Interviewer: Our starting design is a 64-residue minibinder for the CRISPR-associated endoribonuclease Cas2 of Campylobacter jejuni.

Target: MIEDKFMRVLLMFDVPTKSKKEQKLASKFRNNLIKLGYFMLQFSVYMRICKGLSSAKSSIENVKKILPPYGNVRALIITEKQFDKMELLLGGIVFNEKVNNETNLTLFDIDSHGEFKYKNSNNEEIQINKKQEKYHQQNLFEF

Starting binder: SSLYVDMTVEGRNFRFRIRPGTSLKNALRALKRAAQSQGIRDPATLDWMMDYVEYMMAKHKEAQ

Predicted starting complex, target first:
Amino acid sequence: MIEDKFMRVLLMFDVPTKSKKEQKLASKFRNNLIKLGYFMLQFSVYMRICKGLSSAKSSIENVKKILPPYGNVRALIITEKQFDKMELLLGGIVFNEKVNNETNLTLFDIDSHGEFKYKNSNNEEIQINKKQEKYHQQNLFEF
Amino acid sequence: SSLYVDMTVEGRNFRFRIRPGTSLKNALRALKRAAQSQGIRDPATLDWMMDYVEYMMAKHKEAQ
Repeated sequence: MIEDKFMRVLLMFDVPTKSKKEQKLASKFRNNLIKLGYFMLQFSVYMRICKGLSSAKSSIENVKKILPPYGNVRALIITEKQFDKMELLLGGIVFNEKVNNETNLTLFDIDSHGEFKYKNSNNEEIQINKKQEKYHQQNLFEF
Repeated sequence: SSLYVDMTVEGRNFRFRIRPGTSLKNALRALKRAAQSQGIRDPATLDWMMDYVEYMMAKHKEAQ
């Protein structure tokens, strides 16, 4: 069961943003959180999905390495069941996992043997082989 | 049915199609190799990608 295997780190912070230097430090901290796999739940509240307690603890240790020099940063490890009980009392879901990004995707097709096919991110090769691509993509993208 | 996992990593958009019947071990091995083939080498980045894919595979299995 997912609720027995996965945990989440709920990260909350309040860091200075009055000066331009402070704004830059805050932005760097947020960008580094994203690199560590945290996503924005809402402003100054981030979350990371972790396999088990060990992964959650390791994730927090990694945050300690990128902390800003001032402010408050708090982390709480919760279960998937606890997250499911979180009520959205006002507003809509602002979770940006549904990125409506039109940029080119890099595609990997992973087969049952653990091998992968890489589709070149350069669309020029794809356009040159449109007939071959059409037959190939029909197998890759219809499901 | 196939599982599609979308991730934005280092500002790049990736889609991983995982075919039905692919074991977790094989999926994670292929994911790690695919990411590394794209120059993604940071261990913390690879760790979260693997955690997320494993989570998505578990959710996919529950949805049947």

How does it sit?

Designer: The binder's second strand pairs with the backbone of target T106, F108 and I110. Its first helix covers target F108, I110 and F116, while its second lies against target I2, F6, I49 and E80. Every structure and binding outcome here is computed, not measured.

Interviewer: Binder A30, in the first helix, rests against target I110 and G114. Would A30G bind any differently from the start?

Designer: Yes, more strongly, by prediction, so it becomes the baseline, the best design so far. Glycine only grazes those residues and target F116. Losing the methyl might let the helix settle closer, but the contacts don't establish that.

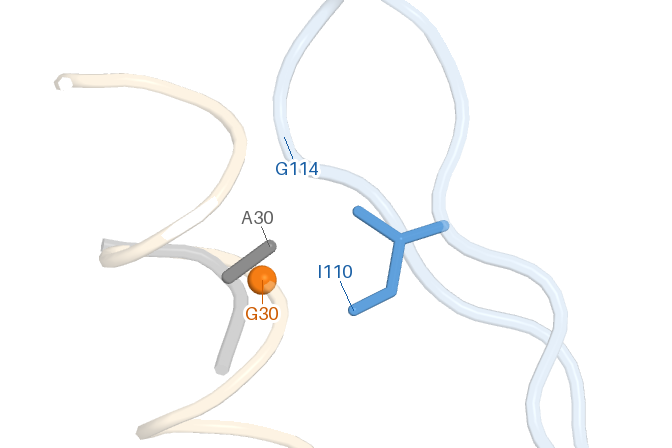
A30G beside target I110 and G114, with the old side chain gray, the new orange and target residues blue. Here and below, any dashes link polar atoms that lie close in one sampled model; the text goes by what most predictions agree on, which may be fewer bonds.

Interviewer: Binder M56, in the second helix, has no steady partner. Suppose M56E were introduced. What would happen to binding?

Designer: It would probably weaken, so M56 stays. The pose shifts and the glutamate lies near target E80, suggesting repulsion between negative charges.

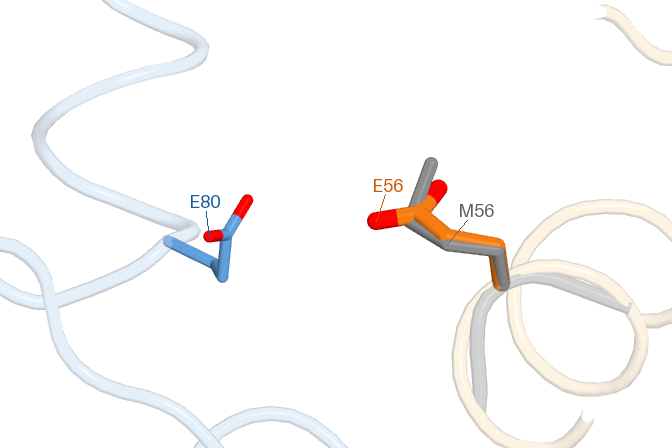
M56E near target E80, with the old binder laid onto the new pose.

Interviewer: In the same helix, binder A44 just brushes target L36. In what direction, if any, would A44S move binding?

Designer: Downward, in the model, so we keep alanine. Serine finds no lasting partner, the pose shifts, and binder R17 loses its salt bridge to target D109. Serine's lower preference for helices may contribute.

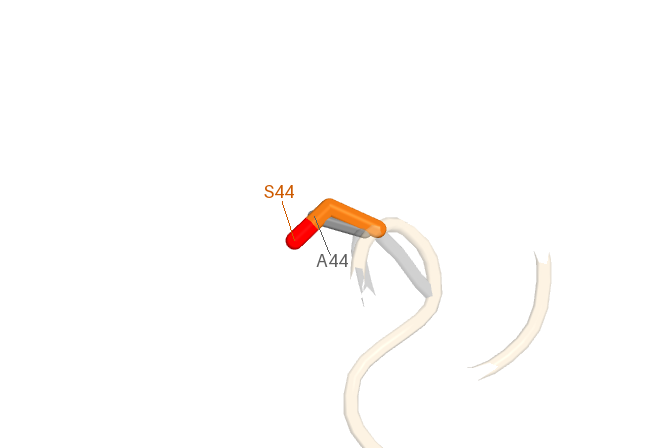
A44S, with the old binder overlaid on the new pose.

Interviewer: Binder R15, on the pairing strand, touches target L105 and L107 and makes backbone hydrogen bonds with T106 and F108. Would R15Q compromise the hold?

Designer: Yes, it is predicted to, so R15 stays. Glutamine keeps the backbone bonds and touches target L107 and L140, but not L105. Arginine's longer chain may cover that leucine better.

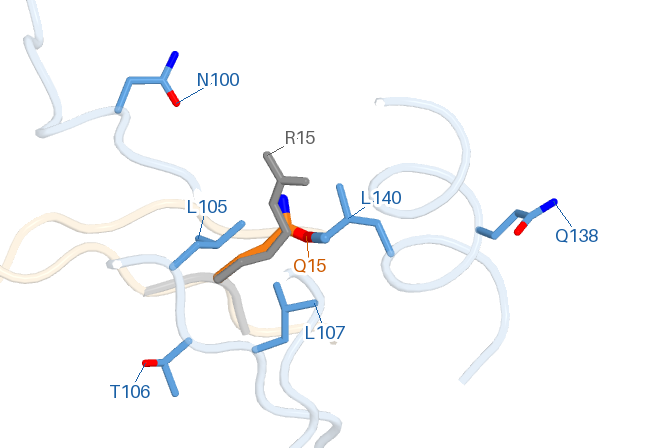
R15Q among target L105, T106, L107 and L140.

Interviewer: Binder R17 pairs with target F108 and I110 and bridges to D109. Binder E54, in the second helix, touches target F6 and forms a salt bridge with K51. If I drop the R17H and E54D mutant, do I miss a better binder?

Designer: Yes, keep it; predicted binding improves, making it the baseline. Histidine retains the pairing and hydrogen-bonds to target D109, while aspartate has no steady contact. The pose shifts, bringing binder T8 against target F39. That may help, but this mutant cannot separate the swaps.

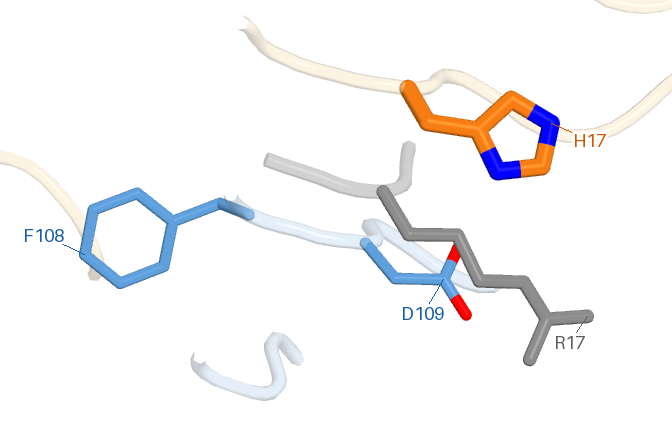
R17H beside target F108 and D109.

Interviewer: Binder G30 now shares a backbone hydrogen bond with target G114. Judge the reversal, G30A: does binding drop?

Designer: No, it holds about steady in the model, and glycine stays. Alanine again meets target I110 and G114. Glycine's earlier advantage apparently depends on the surrounding sequence or pose.

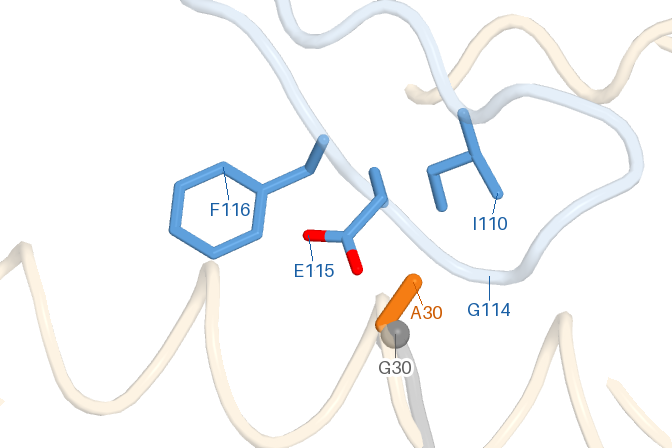
G30A near target I110, G114, E115 and F116.

Interviewer: Binder T8, in the first strand, leans on target F39. Would T8F bind any differently from the baseline?

Designer: Yes, slightly more strongly, by prediction, and we carry it forward. The ring reaches target I34, G37 and Y38 as well as F39, probably burying more nonpolar surface than threonine can.

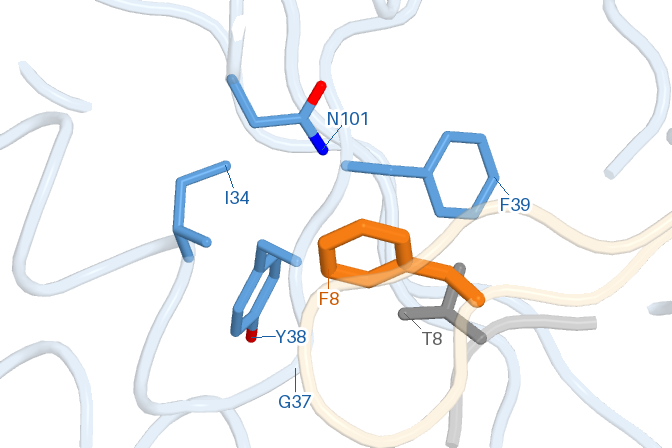
T8F with target I34, G37, Y38 and F39.

Interviewer: Binder R29, in the first helix, bonds to target H113's backbone and bridges to E115. Binder D51, in the second, forms a salt bridge with target K51. Suppose R29N and D51R came together. What happens?

Designer: Predicted binding weakens greatly, so neither is kept. The binder has no reliable placement from which to read contacts. Removing both charge pairs is a plausible cause, though neither swap can be singled out.

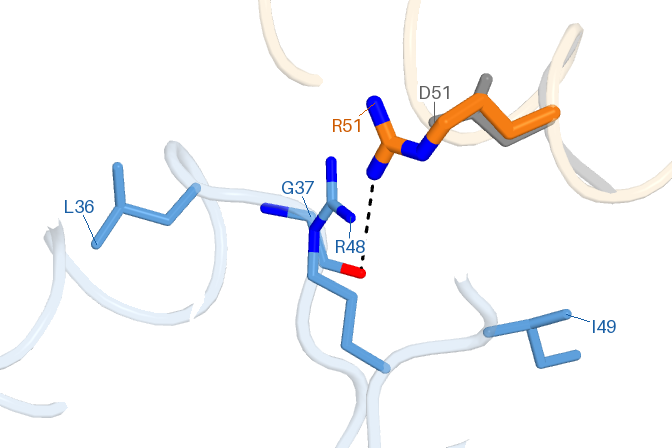
D51R with target L36, G37, R48 and I49, the old binder laid onto the new pose.

Interviewer: Binder L31, in the first helix, scarcely reaches target I110. Which way, if any, would L31W move binding?

Designer: Far downward, in the prediction, so leucine stays. Tryptophan also only grazes target I110, while binder F16 loses its contact there and R19 its backbone bond. The bulky ring may crowd the binder's core and disturb the pairing strand.

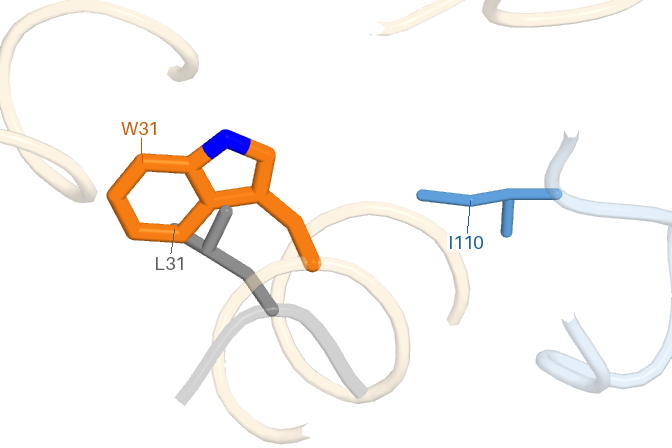
L31W beside target I110.

Interviewer: Binder R29 holds target H113 and E115, while binder Y55, in the second helix, lies against target I2, K5, F6 and E80. Would R29Y with Y55W compromise the hold?

Designer: Probably, though the prediction is uncertain, and the baseline stands. Tryptophan adds contacts with target E3, D4 and K81, but tyrosine merely brushes target G114. The salt bridges from binder R29 and R33 to target E115 both vanish, which may outweigh any gain, although the swaps aren't separated.

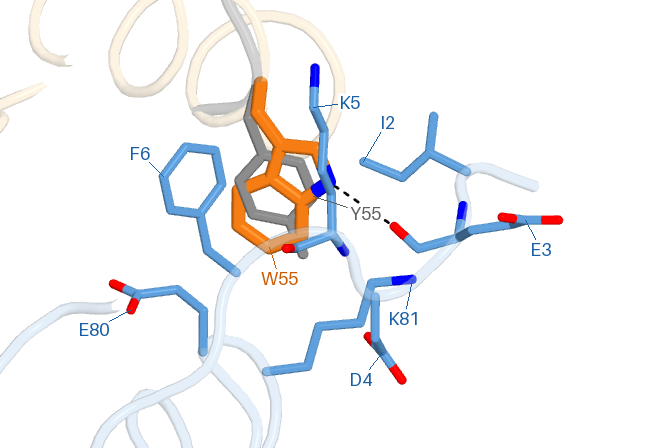
Y55W among target I2, E3, D4, K5, F6, E80 and K81.

Interviewer: Binder R12, in the second strand, skims target T106, and binder A27, in the first helix, skims target I110. Would dropping the R12S and A27W mutant mean missing a better binder?

Designer: No, drop it; computed binding declines sharply. Serine has no steady partner. Tryptophan presses on target I110 and bonds to its backbone, while binder H17 and R19 lose their backbone bonds there. The ring may pry the strands apart, but R12S could contribute too.

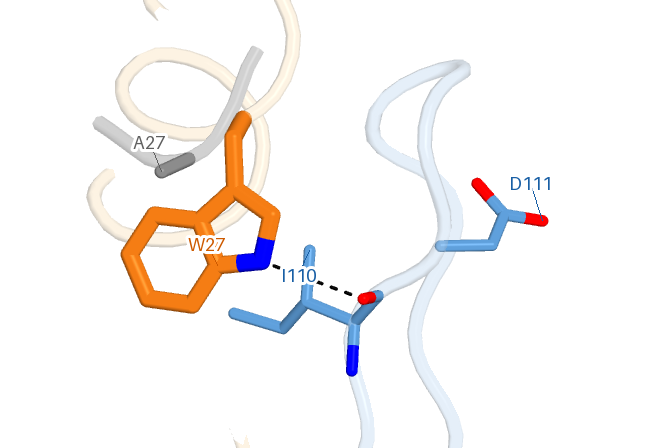
A27W beside target I110 and D111.

Interviewer: Binder A34, in the first helix, nestles against target F108 and F116, and binder Y55 still meets target I2, K5, F6 and E80. Judge A34Y with Y55K: does binding drop?

Designer: Yes, steeply, by prediction, so both are discarded. The binder adopts a different pose, with the new tyrosine against target L107 and I126 and the lysine lacking a steady partner. Crowding at one patch, losing a ring at the other, or both could be responsible.

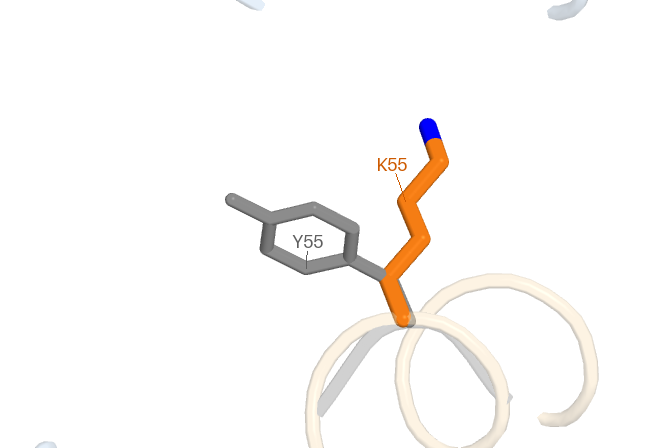
Y55K, with the old binder superimposed on the new pose.

Interviewer: Binder H17 pairs with target F108 and I110 and hydrogen-bonds to D109. Would H17R bind any differently from the baseline?

Designer: No, essentially no differently in the model, so histidine stays. Arginine keeps the pairing and restores the salt bridge to target D109. Either side chain seems adequate, which hints that E54D drives the earlier joint gain.

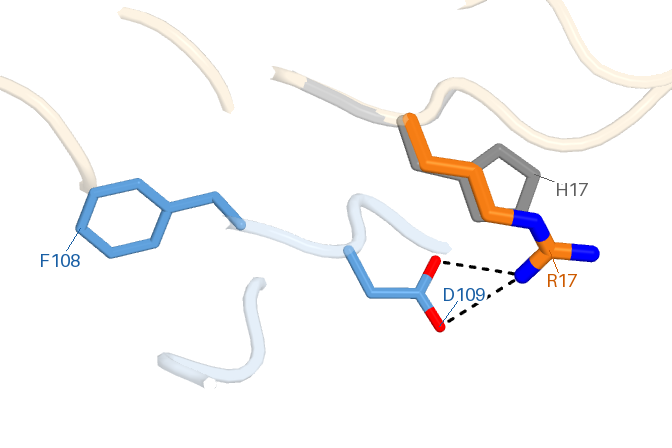
H17R beside target F108 and D109.

Interviewer: Binder R19, in the loop after the pairing strand, shares a backbone bond with target I110 and touches D111. Suppose we introduce R19K. What happens?

Designer: Little change in binding is expected, and the baseline stands. Lysine keeps both contacts and also touches target D109. One long, positive side chain seems to substitute for another.

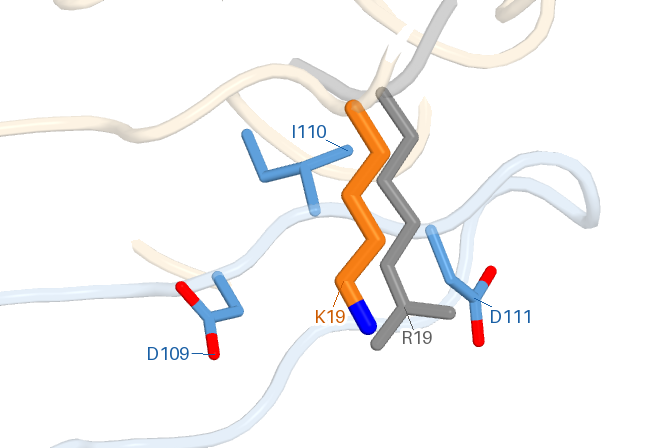
R19K near target D109, I110 and D111.

Interviewer: Binder R12 makes only glancing contact with target T106. In what direction, if any, would R12Q move binding?

Designer: In neither; predicted binding stays put, and so does the baseline. Glutamine just brushes target N104, so this side chain probably contributes little.

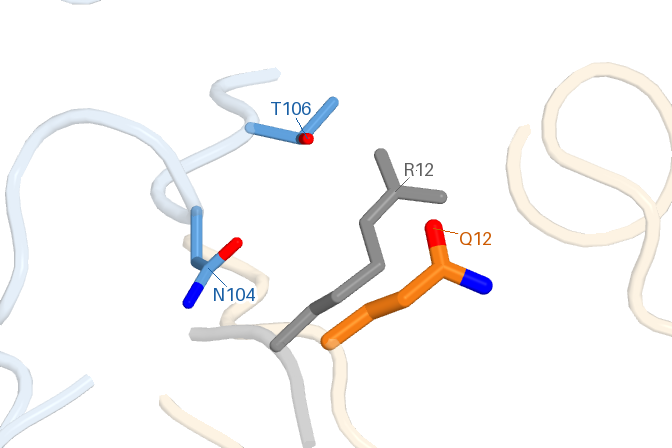
R12Q near target N104 and T106.

Interviewer: Back to binder R19, bonded to target I110 and resting on D111. Would R19L compromise the hold?

Designer: Unlikely; the modelled hold tightens slightly, and the swap is kept. Leucine preserves both contacts, and binder N26 gains packing against target S112. Positive charge seems unnecessary here, and leucine may help the loop settle.

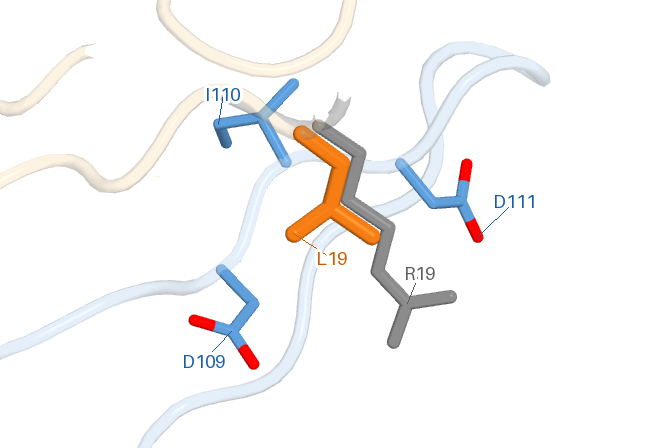
R19L near target D109, I110 and D111.

Interviewer: Which design comes out best overall?

Designer: The one carrying T8F, R17H, R19L, A30G and E54D. It is predicted to bind far better than the start, with a confidently modelled interface.

Final binder: SSLYVDMFVEGRNFRFHILPGTSLKNALRGLKRAAQSQGIRDPATLDWMMDYVDYMMAKHKEAQ

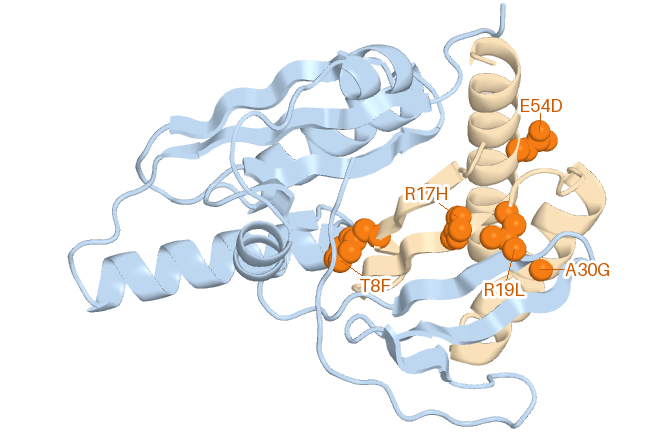
The final complex, with the target pale blue, the binder pale orange and side chains that differ from the start as orange spheres.

Interviewer: So what does this target want from a binder?

Designer: The predictions favor intact backbone pairing from binder positions 13 to 19 along target T106 to I110. On the binder, arginine beats glutamine at 15, histidine or arginine serves at 17, and leucine has a slight edge at 19. Phenylalanine at 8 adds a little, near target F39.

In the binder's first helix, they favor small residues at 27, 30 and 34, beside target I110, F108 and F116, with arginines at 29 and 33 facing target E115. In the second, the favored design sets aromatic W48, Y52 and Y55 around target F6, pairs binder D51 with target K51, and has aspartate at 54. Several of these preferences rest only on contacts or paired swaps.

They disfavor tryptophan at binder position 31, serine at 44 and a negative charge at 56, near target E80. Above all, they argue against added bulk that costs the backbone bonds to target I110.